Target, a PAS domain-containing protein from Rhodothalassium salexigens: MAHNDPDRAKRLAQLNAGLPGPAYRPLSEADARARVDLFDLAVRGFEVWQSLTGGGKSVRRRDFRPERFGSLLPHMALMVFEASPPDFFYKVFGEDQAMNVGFDLTGRRMSELVDGNVTDTAAGQALMTVLRWGRPHFLELEFTNANGVGKLAACAMLPLADDAGVEVCEVLSIARFVTVPVDRKRDPTRGERPPANGSM

Starting design, a 79-residue minibinder: SSPFEEFMDDLLTMEAIYFNIMQSKEPISRETLELAIGFAEELLDVEPSPDPEERKIYDKVYKELEEMKEKLEKLLAKV

The predicted pose of the binder on its target:
């Protein structure tokens, strides 16, 4: 596939235009940096996370230093992956996350918010992508919050590996939220309560 | 950015497209399914990096892309 192929960009735009109300839209780090008004918090969080890698590809959970994030802390969520069935436990849920989602999820699981598999939600799918590939993930998520308000989360989702540095076991999310019109074309029955995590 | 980083960005885009198609309650047009299948085929045609660590990732990804493509082809057959 050709990098910077204008025909590719056109085909992707046409493809995206054919999707009824996509709730989950990944983007590159470069594109996130270009959209500073929306992704400023995500980029700042990524830069702090990157400084903790020591030039490597991931941060071990034992090397995670939440104090380094400073004023980002209210905009952050820290989620622990649980298997069988897949689920995410919210170890940390910042005040801004709670305000935008509609309640505080600290100490709760994503499965408490959805009917069915958490991986069938946009946020759950994005988190599984981080676990699978062990890479920073920039994205937009659209959802309807607990109060029925439409939200767009401009996120960075950042992997934290176990103490051996082998498997991604936790995901750190930093997000800015904006209020948007509710998209009635989305399937209201798929994990219908908004994910309450900072994956957004 | 490197060709590998671009491939990984494209993979994440493909996974999101696939998710959005598979979770849609509204019908997905034949044209949209054909574009999605085409994007998966473009990624399957990318030459793997000679770097041994990156190559391991390509092998895993190709298996997933084939699976996504097969599921999309089954949907297309029903349109």
């Amino acid at each position: 596939m050709a990098h910077n192929d204008p025909d590719r960009a056109k085909r992707l735009a046409q493809l995206n235009a054919g999707l009824p109300g996509p709730a989950y839209r990944p983007l590159s780090e470069a594109d996130a940096r270009a959209r500073v008004d929306l992704f400023d918090l995500a980029v700042r969080g990524f830069e702090v996370w990157q400084s903790l890698t020591g030039g490597g590809k991931s941060v071990r959970r034992r090397d995670f230093r939440p104090e380094r994030f400073g004023s980002l802390l209210p905009h952050m969520a820290l989620m622990v992956f649980e298997a069988s069935p897949p689920d995410f436990f919210y170890k940390v849920f910042g005040e801004d996350q709670a305000m935008n989602v509609g309640f505080d999820l600290t100490g709760r699981r994503m499965s408490e918010l959805v009917d069915g598999n958490v991986t069938d939600t946009a946020a759950g799918q994005a988190l599984m992508t981080v676990l699978r590939w062990g890479r920073p993930h920039f994205l937009e998520l659209e959802f309807t919050n607990a109060n029925g308000v439409g939200k767009l989360a401009a996120c960075a989702m950042l992997p934290l590996a176990d103490d051996a540095g082998v498997e991604v076991c936790e995901v750190l999310s930093i997000a800015r939220f904006v209020t948007v019109p509710v998209d009635r074309k989305r399937d209201p029955t798929r994990g219908e309560r908004p994910p309450a995590n900072g994956s957004m | 950015s490197s060709p590998f980083e671009e491939f990984m960005d494209d993979l994440l885009t493909m996974e999101a497209i696939y998710f959005n198609i598979m979770q849609s309650k509204e019908p997905i047009s034949r044209e949209t399914l054909e574009l999605a299948i085409g994007f998966a085929e473009e990624l399957l045609d990318v030459e793997p990096s000679p770097d041994p660590e990156e190559r391991k990732i390509y092998d895993k990804v190709y298996k997933e892309l084939e699976e996504m493509k097969e599921k999309l082809e089954k949907l297309l057959a029903k349109v």

The site has a helical stretch bearing target Arg8, Arg11, Leu12 and Leu15, a patch from Leu19 to Pro26, and a region running from Asp120 through Arg132, Trp133 and Arg135 to His137. The binder's first helix spans all three, flanked by its second and third helices.

All structures and binding effects here come from computer prediction, not from experiments. Each round mutates the current lead, initially the starting design. Mutations always refer to the binder, and target residues are identified as such.

## Round 1

What do Ala16Pro in helix 1, Glu26Pro in the following loop and Lys60Arg in helix 3 do together?

Prediction: They are predicted to weaken binding sharply. All three positions keep their partners, but binder Leu12 loses target Thr129 and His137, and binder Phe19 loses target Asp120. Proline lacks the backbone hydrogen a helix needs, so Pro16 may distort helix 1. The starting design stays.

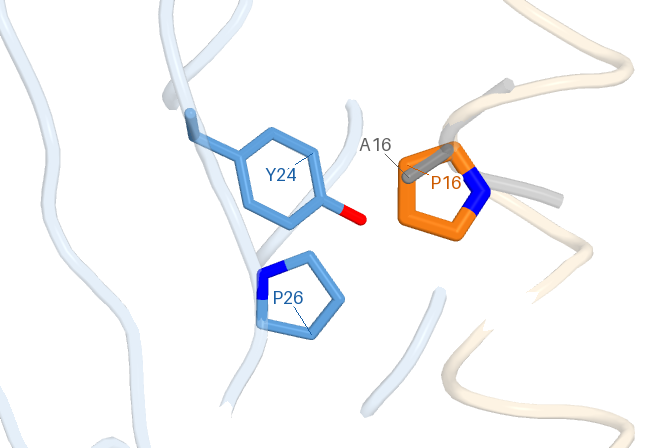
Ala16Pro beside target Tyr24 and Pro26, with the old side chain gray, the new one orange and target residues blue. Each close-up shows one of several predicted models, with close polar atoms joined by dashes; the text counts only contacts that most of the models share.

## Round 2

How does the binder fare with Glu5Asp and Asn20Gln, both in helix 1?

Prediction: Binding is predicted to strengthen greatly. Asp5 preserves the salt bridge to target Arg135. The longer Gln20 keeps its hydrogen bond to the target Tyr24 backbone and trades contact with target Pro22 for Leu19 and Tyr24. Binder Ile17 also reaches target Leu19, suggesting a snugger fit, though neither mutation can be credited alone. Both enter the current lead.

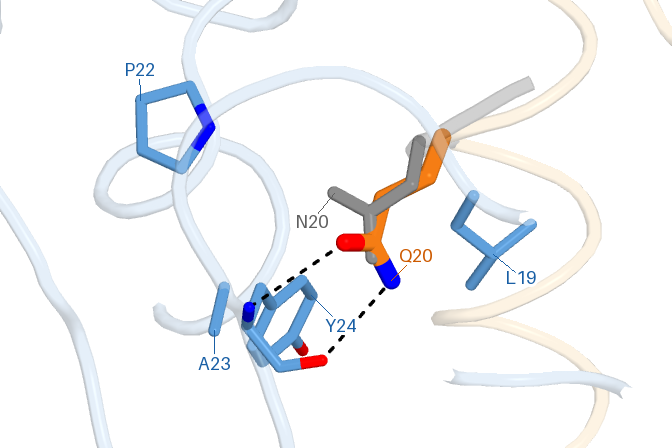
Asn20Gln among target Leu19, Pro22 and Tyr24.

## Round 3

What follows from Leu11Val, Leu12Met and Gln20Asn in helix 1?

Prediction: Predicted binding hardly changes. Val11 still touches target Trp133, Met12 exchanges target Pro26 for Trp133 and Arg135, and Asn20 returns to target Pro22. Either Gln20 is dispensable or the other mutations offset its loss. None is kept.

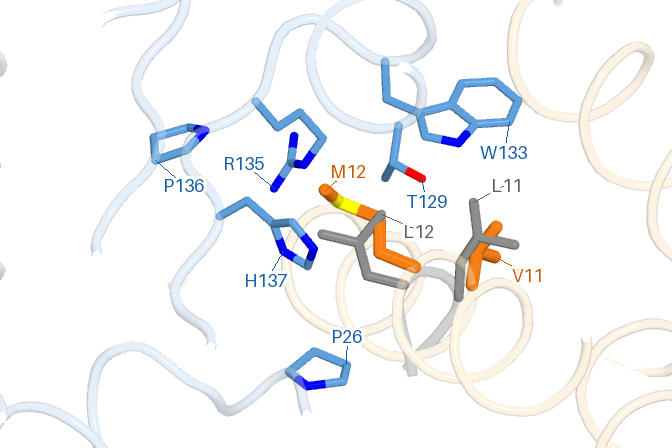
Leu12Met and Leu11Val near target Thr129, Trp133 and His137.

## Round 4

What is the effect of Phe39Gln in helix 2 with Val61Phe in helix 3?

Prediction: The pair is predicted to impair binding severely, and the binder cannot be placed reliably. In the current lead, Phe39 rests against target Leu12 and Val61 against target Trp133. Glutamine may remove useful hydrophobic contact, or phenylalanine may crowd the tryptophan, but both ideas are conjecture. The pair is dropped.

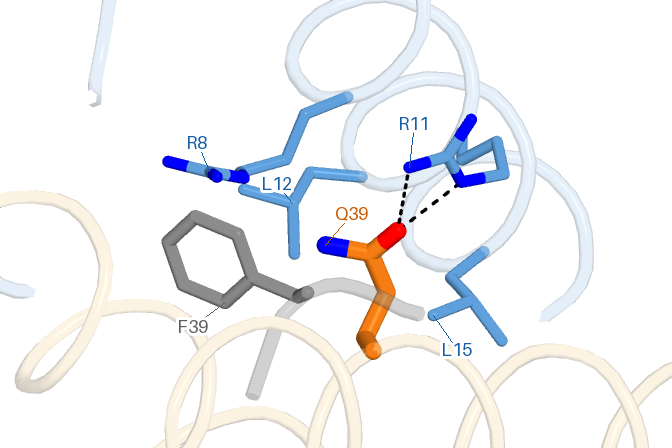
Phe39Gln with target Arg8, Arg11, Leu12 and Leu15.

## Round 5

How do Asp5Tyr and Gln23Asn in helix 1 combine with Glu42Ile in helix 2?

Prediction: Binding is predicted to weaken markedly. Tyr5 touches target Arg135 without a salt bridge, and Ile42 gives up the bridges to target Arg8 and Arg11. The shorter Asn23 only grazes target Asp120. Losing polar partners for the arginines is a plausible cause. The current lead stands.

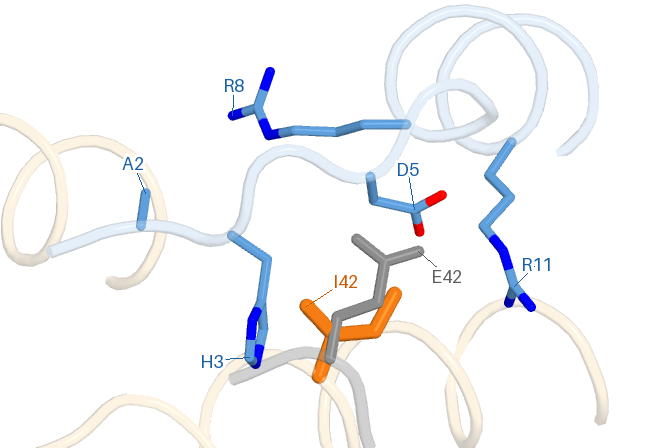
Glu42Ile near target Arg8 and Arg11.

## Round 6

What happens with Ser24Val in the loop after helix 1 and Glu42Asp in helix 2?

Prediction: These are predicted to impair binding. Val24 stays against target Pro20, but binder Ile17, Gln23 and Ile28 lose contacts nearby. Asp42 pairs with target Arg11 and no longer with Arg8, so an unchanged charge may not compensate for a shorter reach. Neither is retained.

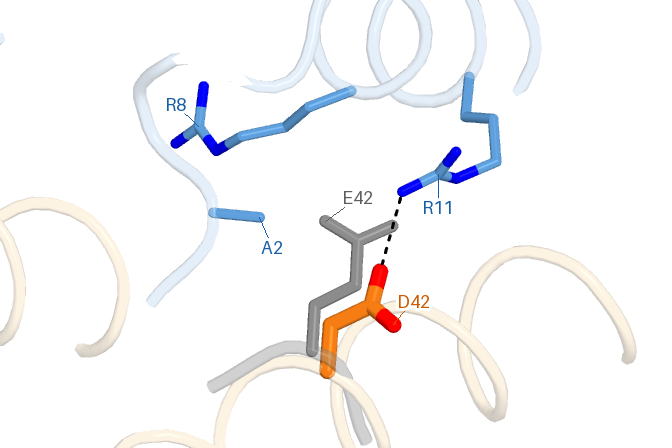
Glu42Asp beside target Arg8 and Arg11.

## Round 7

How does helix 1 respond to Leu12Ile and Gln23Phe?

Prediction: Binding is predicted to stay level. Ile12 keeps target Pro26 and Thr129 while swapping His137 for Trp133, and Phe23 lies against target Asp120 as glutamine did. Neither nonpolar side chain adds a polar interaction, and the current lead remains.

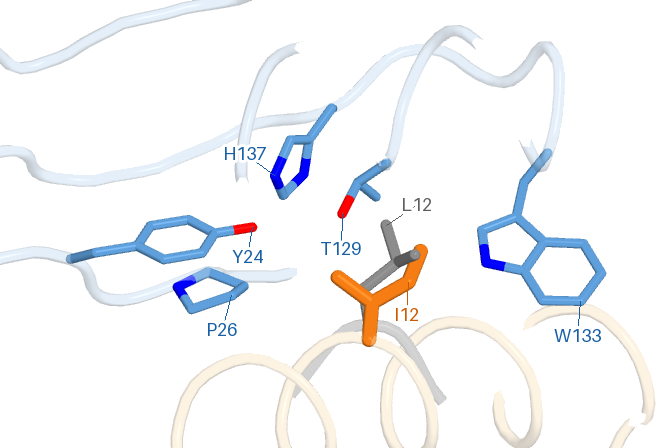
Leu12Ile among target Pro26, Thr129, Trp133 and His137.

## Round 8

What comes of Glu26Gln in the loop, Phe39Met in helix 2 and Glu64Arg in helix 3?

Prediction: The set is predicted to weaken binding. Gln26 removes a negative charge near target Asp187, and Met39 keeps target Leu12 while adding Met1. Arg64, however, replaces a salt bridge to target Arg132 with a neighboring positive charge, and repulsion may contribute. The set is discarded.

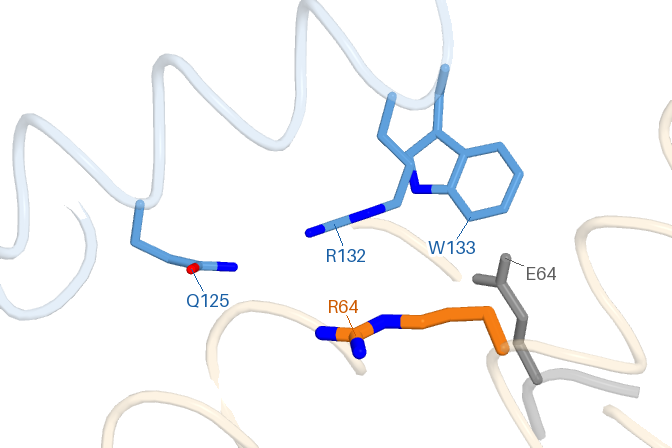
Glu64Arg near target Arg132 and Trp133.

## Round 9

Where do Ala36Phe and Glu42Leu in helix 2, plus Lys60Ile in helix 3, leave the design?

Prediction: A large loss of binding is predicted. Phe36 extends from target Leu15 to Leu19, while binder Gln20 and Ile21 lose that leucine, perhaps displaced by the ring. Leu42 touches target Arg8 and Arg11 but cannot form salt bridges, and Ile60 stays on target Trp133. Nothing carries forward.

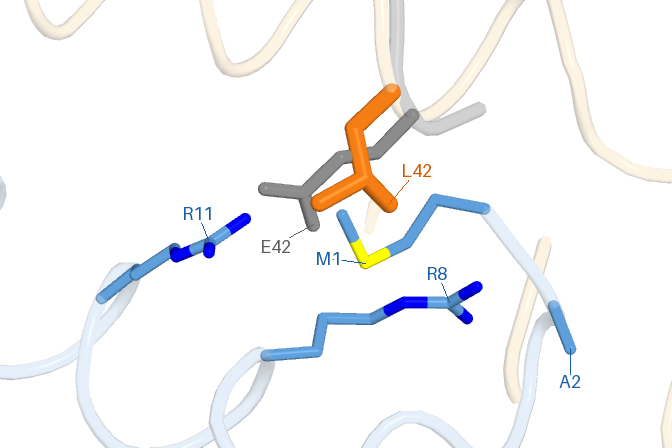
Glu42Leu with target Met1, Arg8 and Arg11.

## Round 10

What results from Phe19Trp, Asp45Gly and Ile57Phe, in helices 1, 2 and 3 respectively?

Prediction: They are predicted to impair binding substantially. Trp19 keeps target Thr121, Ala122 and Gln125 but trades Asp120 for Ala23. Phe57 still meets target Trp133, and Gly45 loses a marginal contact with target Met1. The contacts offer no clear explanation, although glycine can destabilize a helix. All are dropped.

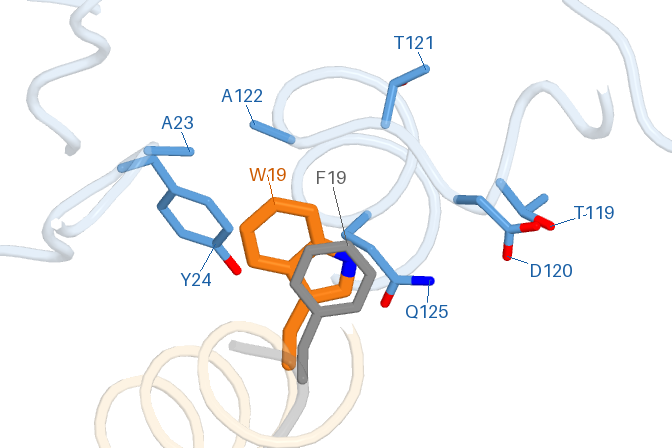
Phe19Trp near target Ala23, Asp120, Thr121 and Gln125.

## Round 11

How do Glu42Trp in helix 2, Val46Ser in the next loop and Lys60His in helix 3 affect binding?

Prediction: Binding is predicted to weaken steeply. Trp42 lies against target Ala2, Asp5 and Arg8, forfeiting the salt bridges, and Ser46 lets go of target Met1. His60 maintains contact with target Trp133. A bulky ring probably suits the charged surroundings of position 42 poorly. The current lead is unchanged.

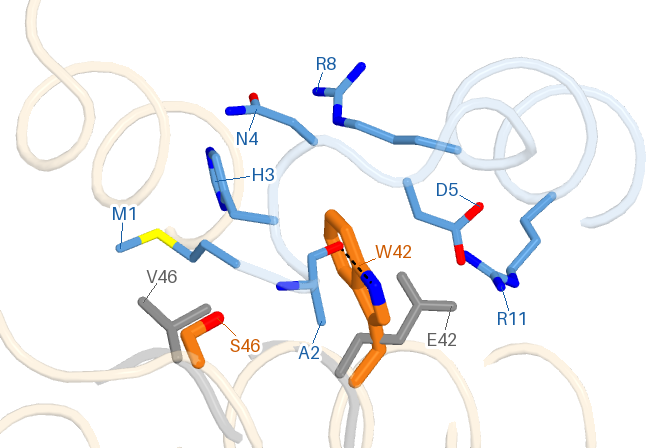
Glu42Trp and Val46Ser near target Met1, Ala2, Arg8 and Arg11.

## Round 12

What do Glu6Asp and Leu12Glu in helix 1 do alongside Lys60Arg in helix 3?

Prediction: They are predicted to improve binding. Glu12 retains the leucine's contact with target Thr129, adding a salt bridge to target Arg135 and a hydrogen bond to target His137. Binder Asp9 now pairs with that arginine too. Position 6 has no lasting contact before or after, and Arg60 stays on target Trp133, near the similarly charged Arg132. The new polar network is the likeliest explanation, and all three join the current lead.

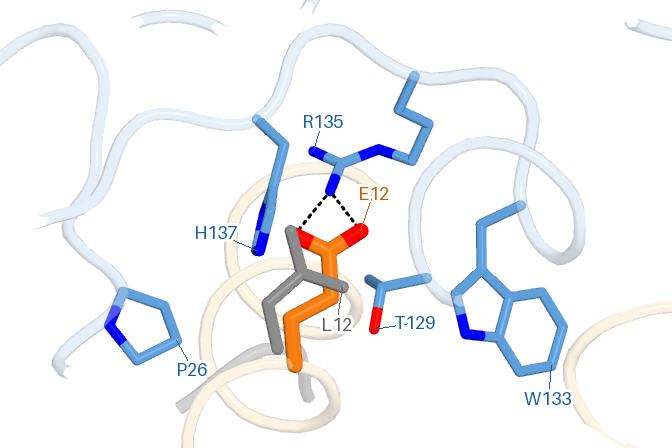
Leu12Glu among target Thr129, Arg135 and His137.

## Round 13

What is the result of Gln23Lys in helix 1 with Val61Ala and Glu64Val in helix 3?

Prediction: This combination is predicted to strengthen binding. Lys23 turns a faint contact with target Asp120 into a salt bridge. Ala61 largely withdraws from target Trp133, while Val64 settles against it, replacing a glutamate that by now scarcely reaches the target. Binder Arg60 gains a hydrogen bond to the target Arg132 backbone. Charge pairing and repacking may both help, and all three are adopted.

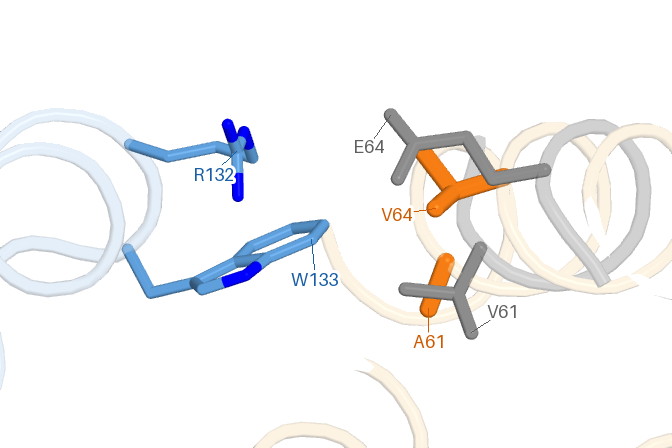
Glu64Val and Val61Ala beside target Arg132 and Trp133.

## Round 14

What happens when helix 1 takes Met8Ile, Glu15Ile and Ala16Gln?

Prediction: Binding is predicted to be much weaker. Ile8 loses target Trp133, and Ile15 can make neither glutamate's salt bridge to target Arg132 nor its hydrogen bond to Trp133. Gln16 hydrogen-bonds to target Tyr24 but leaves Pro26. That new bond apparently cannot cover the losses, so the current lead stays.

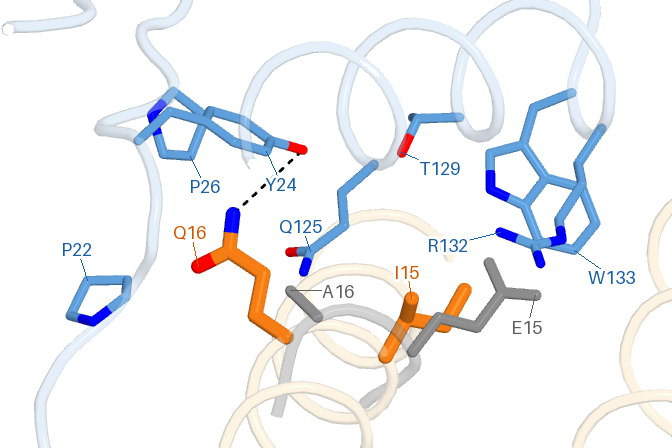
Glu15Ile and Ala16Gln with target Tyr24, Pro26, Arg132 and Trp133.

## Round 15

How does the design fare with Ala36Ser in helix 2 and Arg60His in helix 3?

Prediction: No appreciable change in binding is predicted. Ser36, small like alanine, still meets target Leu15. His60 keeps target Trp133 but lacks arginine's hydrogen bond to the target Arg132 backbone, suggesting that bond is dispensable. Neither is adopted.

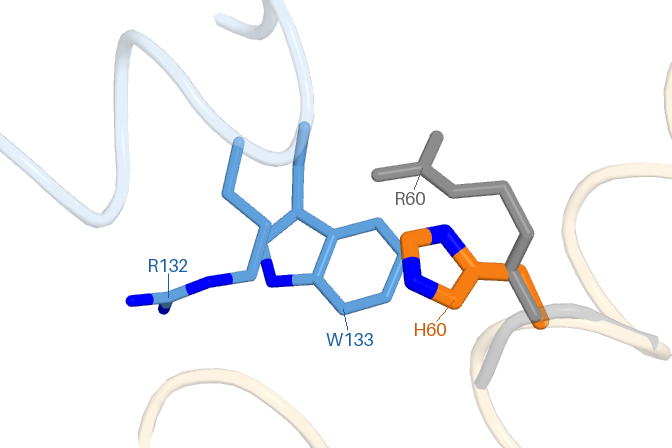
Arg60His next to target Arg132 and Trp133.

## Round 16

What follows from Leu11Val in helix 1 and Glu42Gln in helix 2?

Prediction: Predicted binding holds steady. Val11 again preserves contact with target Trp133. Gln42 gives up the salt bridge to target Arg11 but hydrogen-bonds to target Asp5 and the Ala2 backbone. Given the earlier variants, position 42 seems to need polarity and reach more than charge. The current lead is retained.

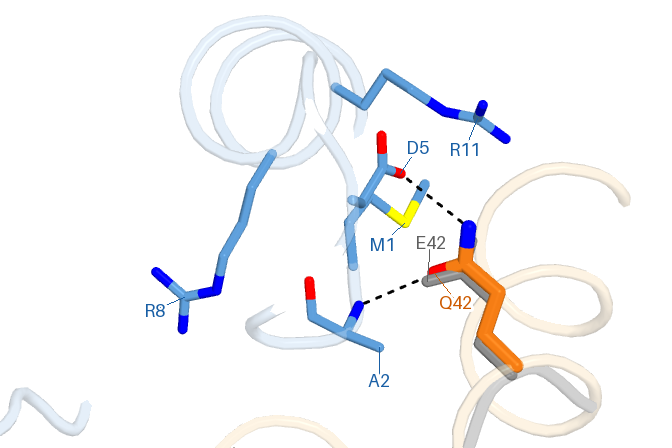
Glu42Gln near target Ala2, Asp5 and Arg11.

## Round 17

What is the effect of Glu15Trp and Ile17Phe in helix 1 with Ile28Tyr in the following loop?

Prediction: The trio is predicted to impair binding heavily. Trp15 abandons target Arg132 and Trp133 for Gln125. Phe17 adds target Asn16 and Pro22 to its contacts with Leu15 and Leu19, while Tyr28 moves from target Pro20 to Leu19. Binder Gln20 loses its hydrogen bond to target Tyr24, so the rings may be crowding out polar anchors. None is kept.

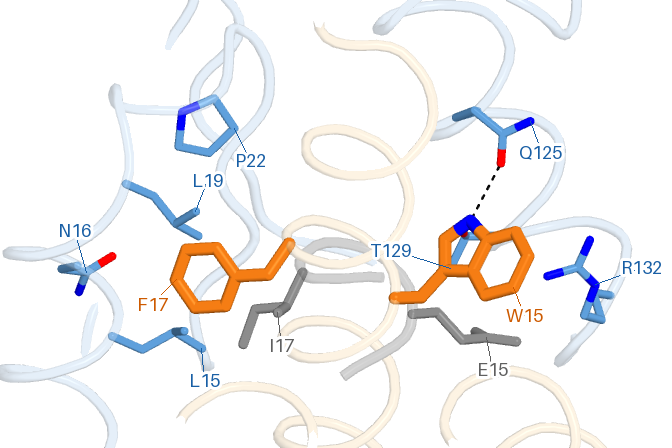
Ile17Phe and Glu15Trp with target Leu15, Leu19, Gln125 and Arg132.

## Round 18

What do Ser2Thr near the N-terminus and Met14Leu and Tyr18His in helix 1 do?

Prediction: They are predicted to leave binding essentially as it was. None of these positions holds a consistent target contact with either side chain, which probably explains the tolerance. The current lead stands.

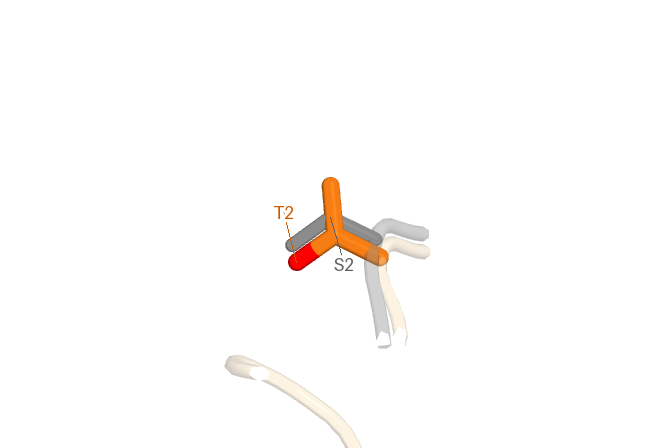
Ser2Thr, with no target residue near enough to draw.

## The resulting design

The best design overall comes from round 13: SSPFDDFMDDLETMEAIYFQIMKSKEPISRETLELAIGFAEELLDVEPSPDPEERKIYDRAYKVLEEMKEKLEKLLAKV

It carries Glu5Asp, Glu6Asp, Leu12Glu, Asn20Gln, Gln23Lys, Lys60Arg, Val61Ala and Glu64Val. It is predicted to bind far more strongly than the starting design, with a confidently modelled interface.

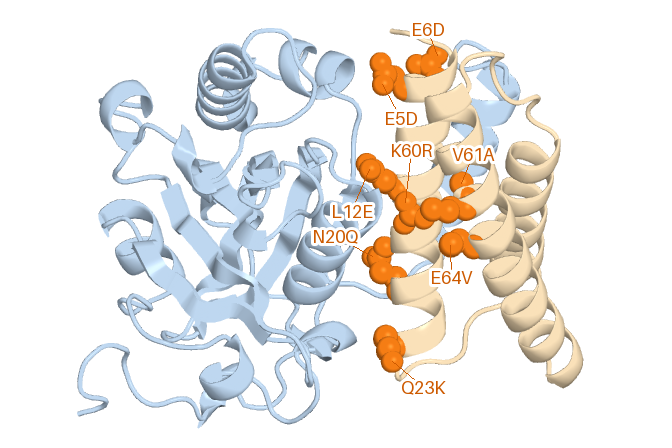
The final complex, with the target pale blue, the binder pale orange and side chains that differ from the start as orange spheres.

## What the target wants

Because mutations came in groups, preferences at single positions are inferences. The predictions favor an acidic face on helix 1: binder Asp5, Asp9 and Glu12 around target Arg135, Asp10 at target Arg8, and Glu15 at target Arg132 and Trp133. Binder Lys23 supplies the opposite charge for target Asp120. Position 20 suits an amide that bonds to the target Tyr24 backbone, and position 42 a long polar side chain, glutamate or glutamine.

The favored design also surrounds target Trp133 with binder Met8, Leu11, Ile57, Arg60 and Val64. Binder Ile17, Ile21, Leu35 and Phe39 provide nonpolar cover for target Leu12, Leu15 and Leu19, while Phe19 sits at target Thr121 and Ala122. Small residues fit binder positions 16 and 36.

The predictions argue against proline within helix 1, hydrophobic replacements at binder positions 5, 15 and 42, arginine at 64, and larger rings at 17, 19, 28, 36, 57 or 61.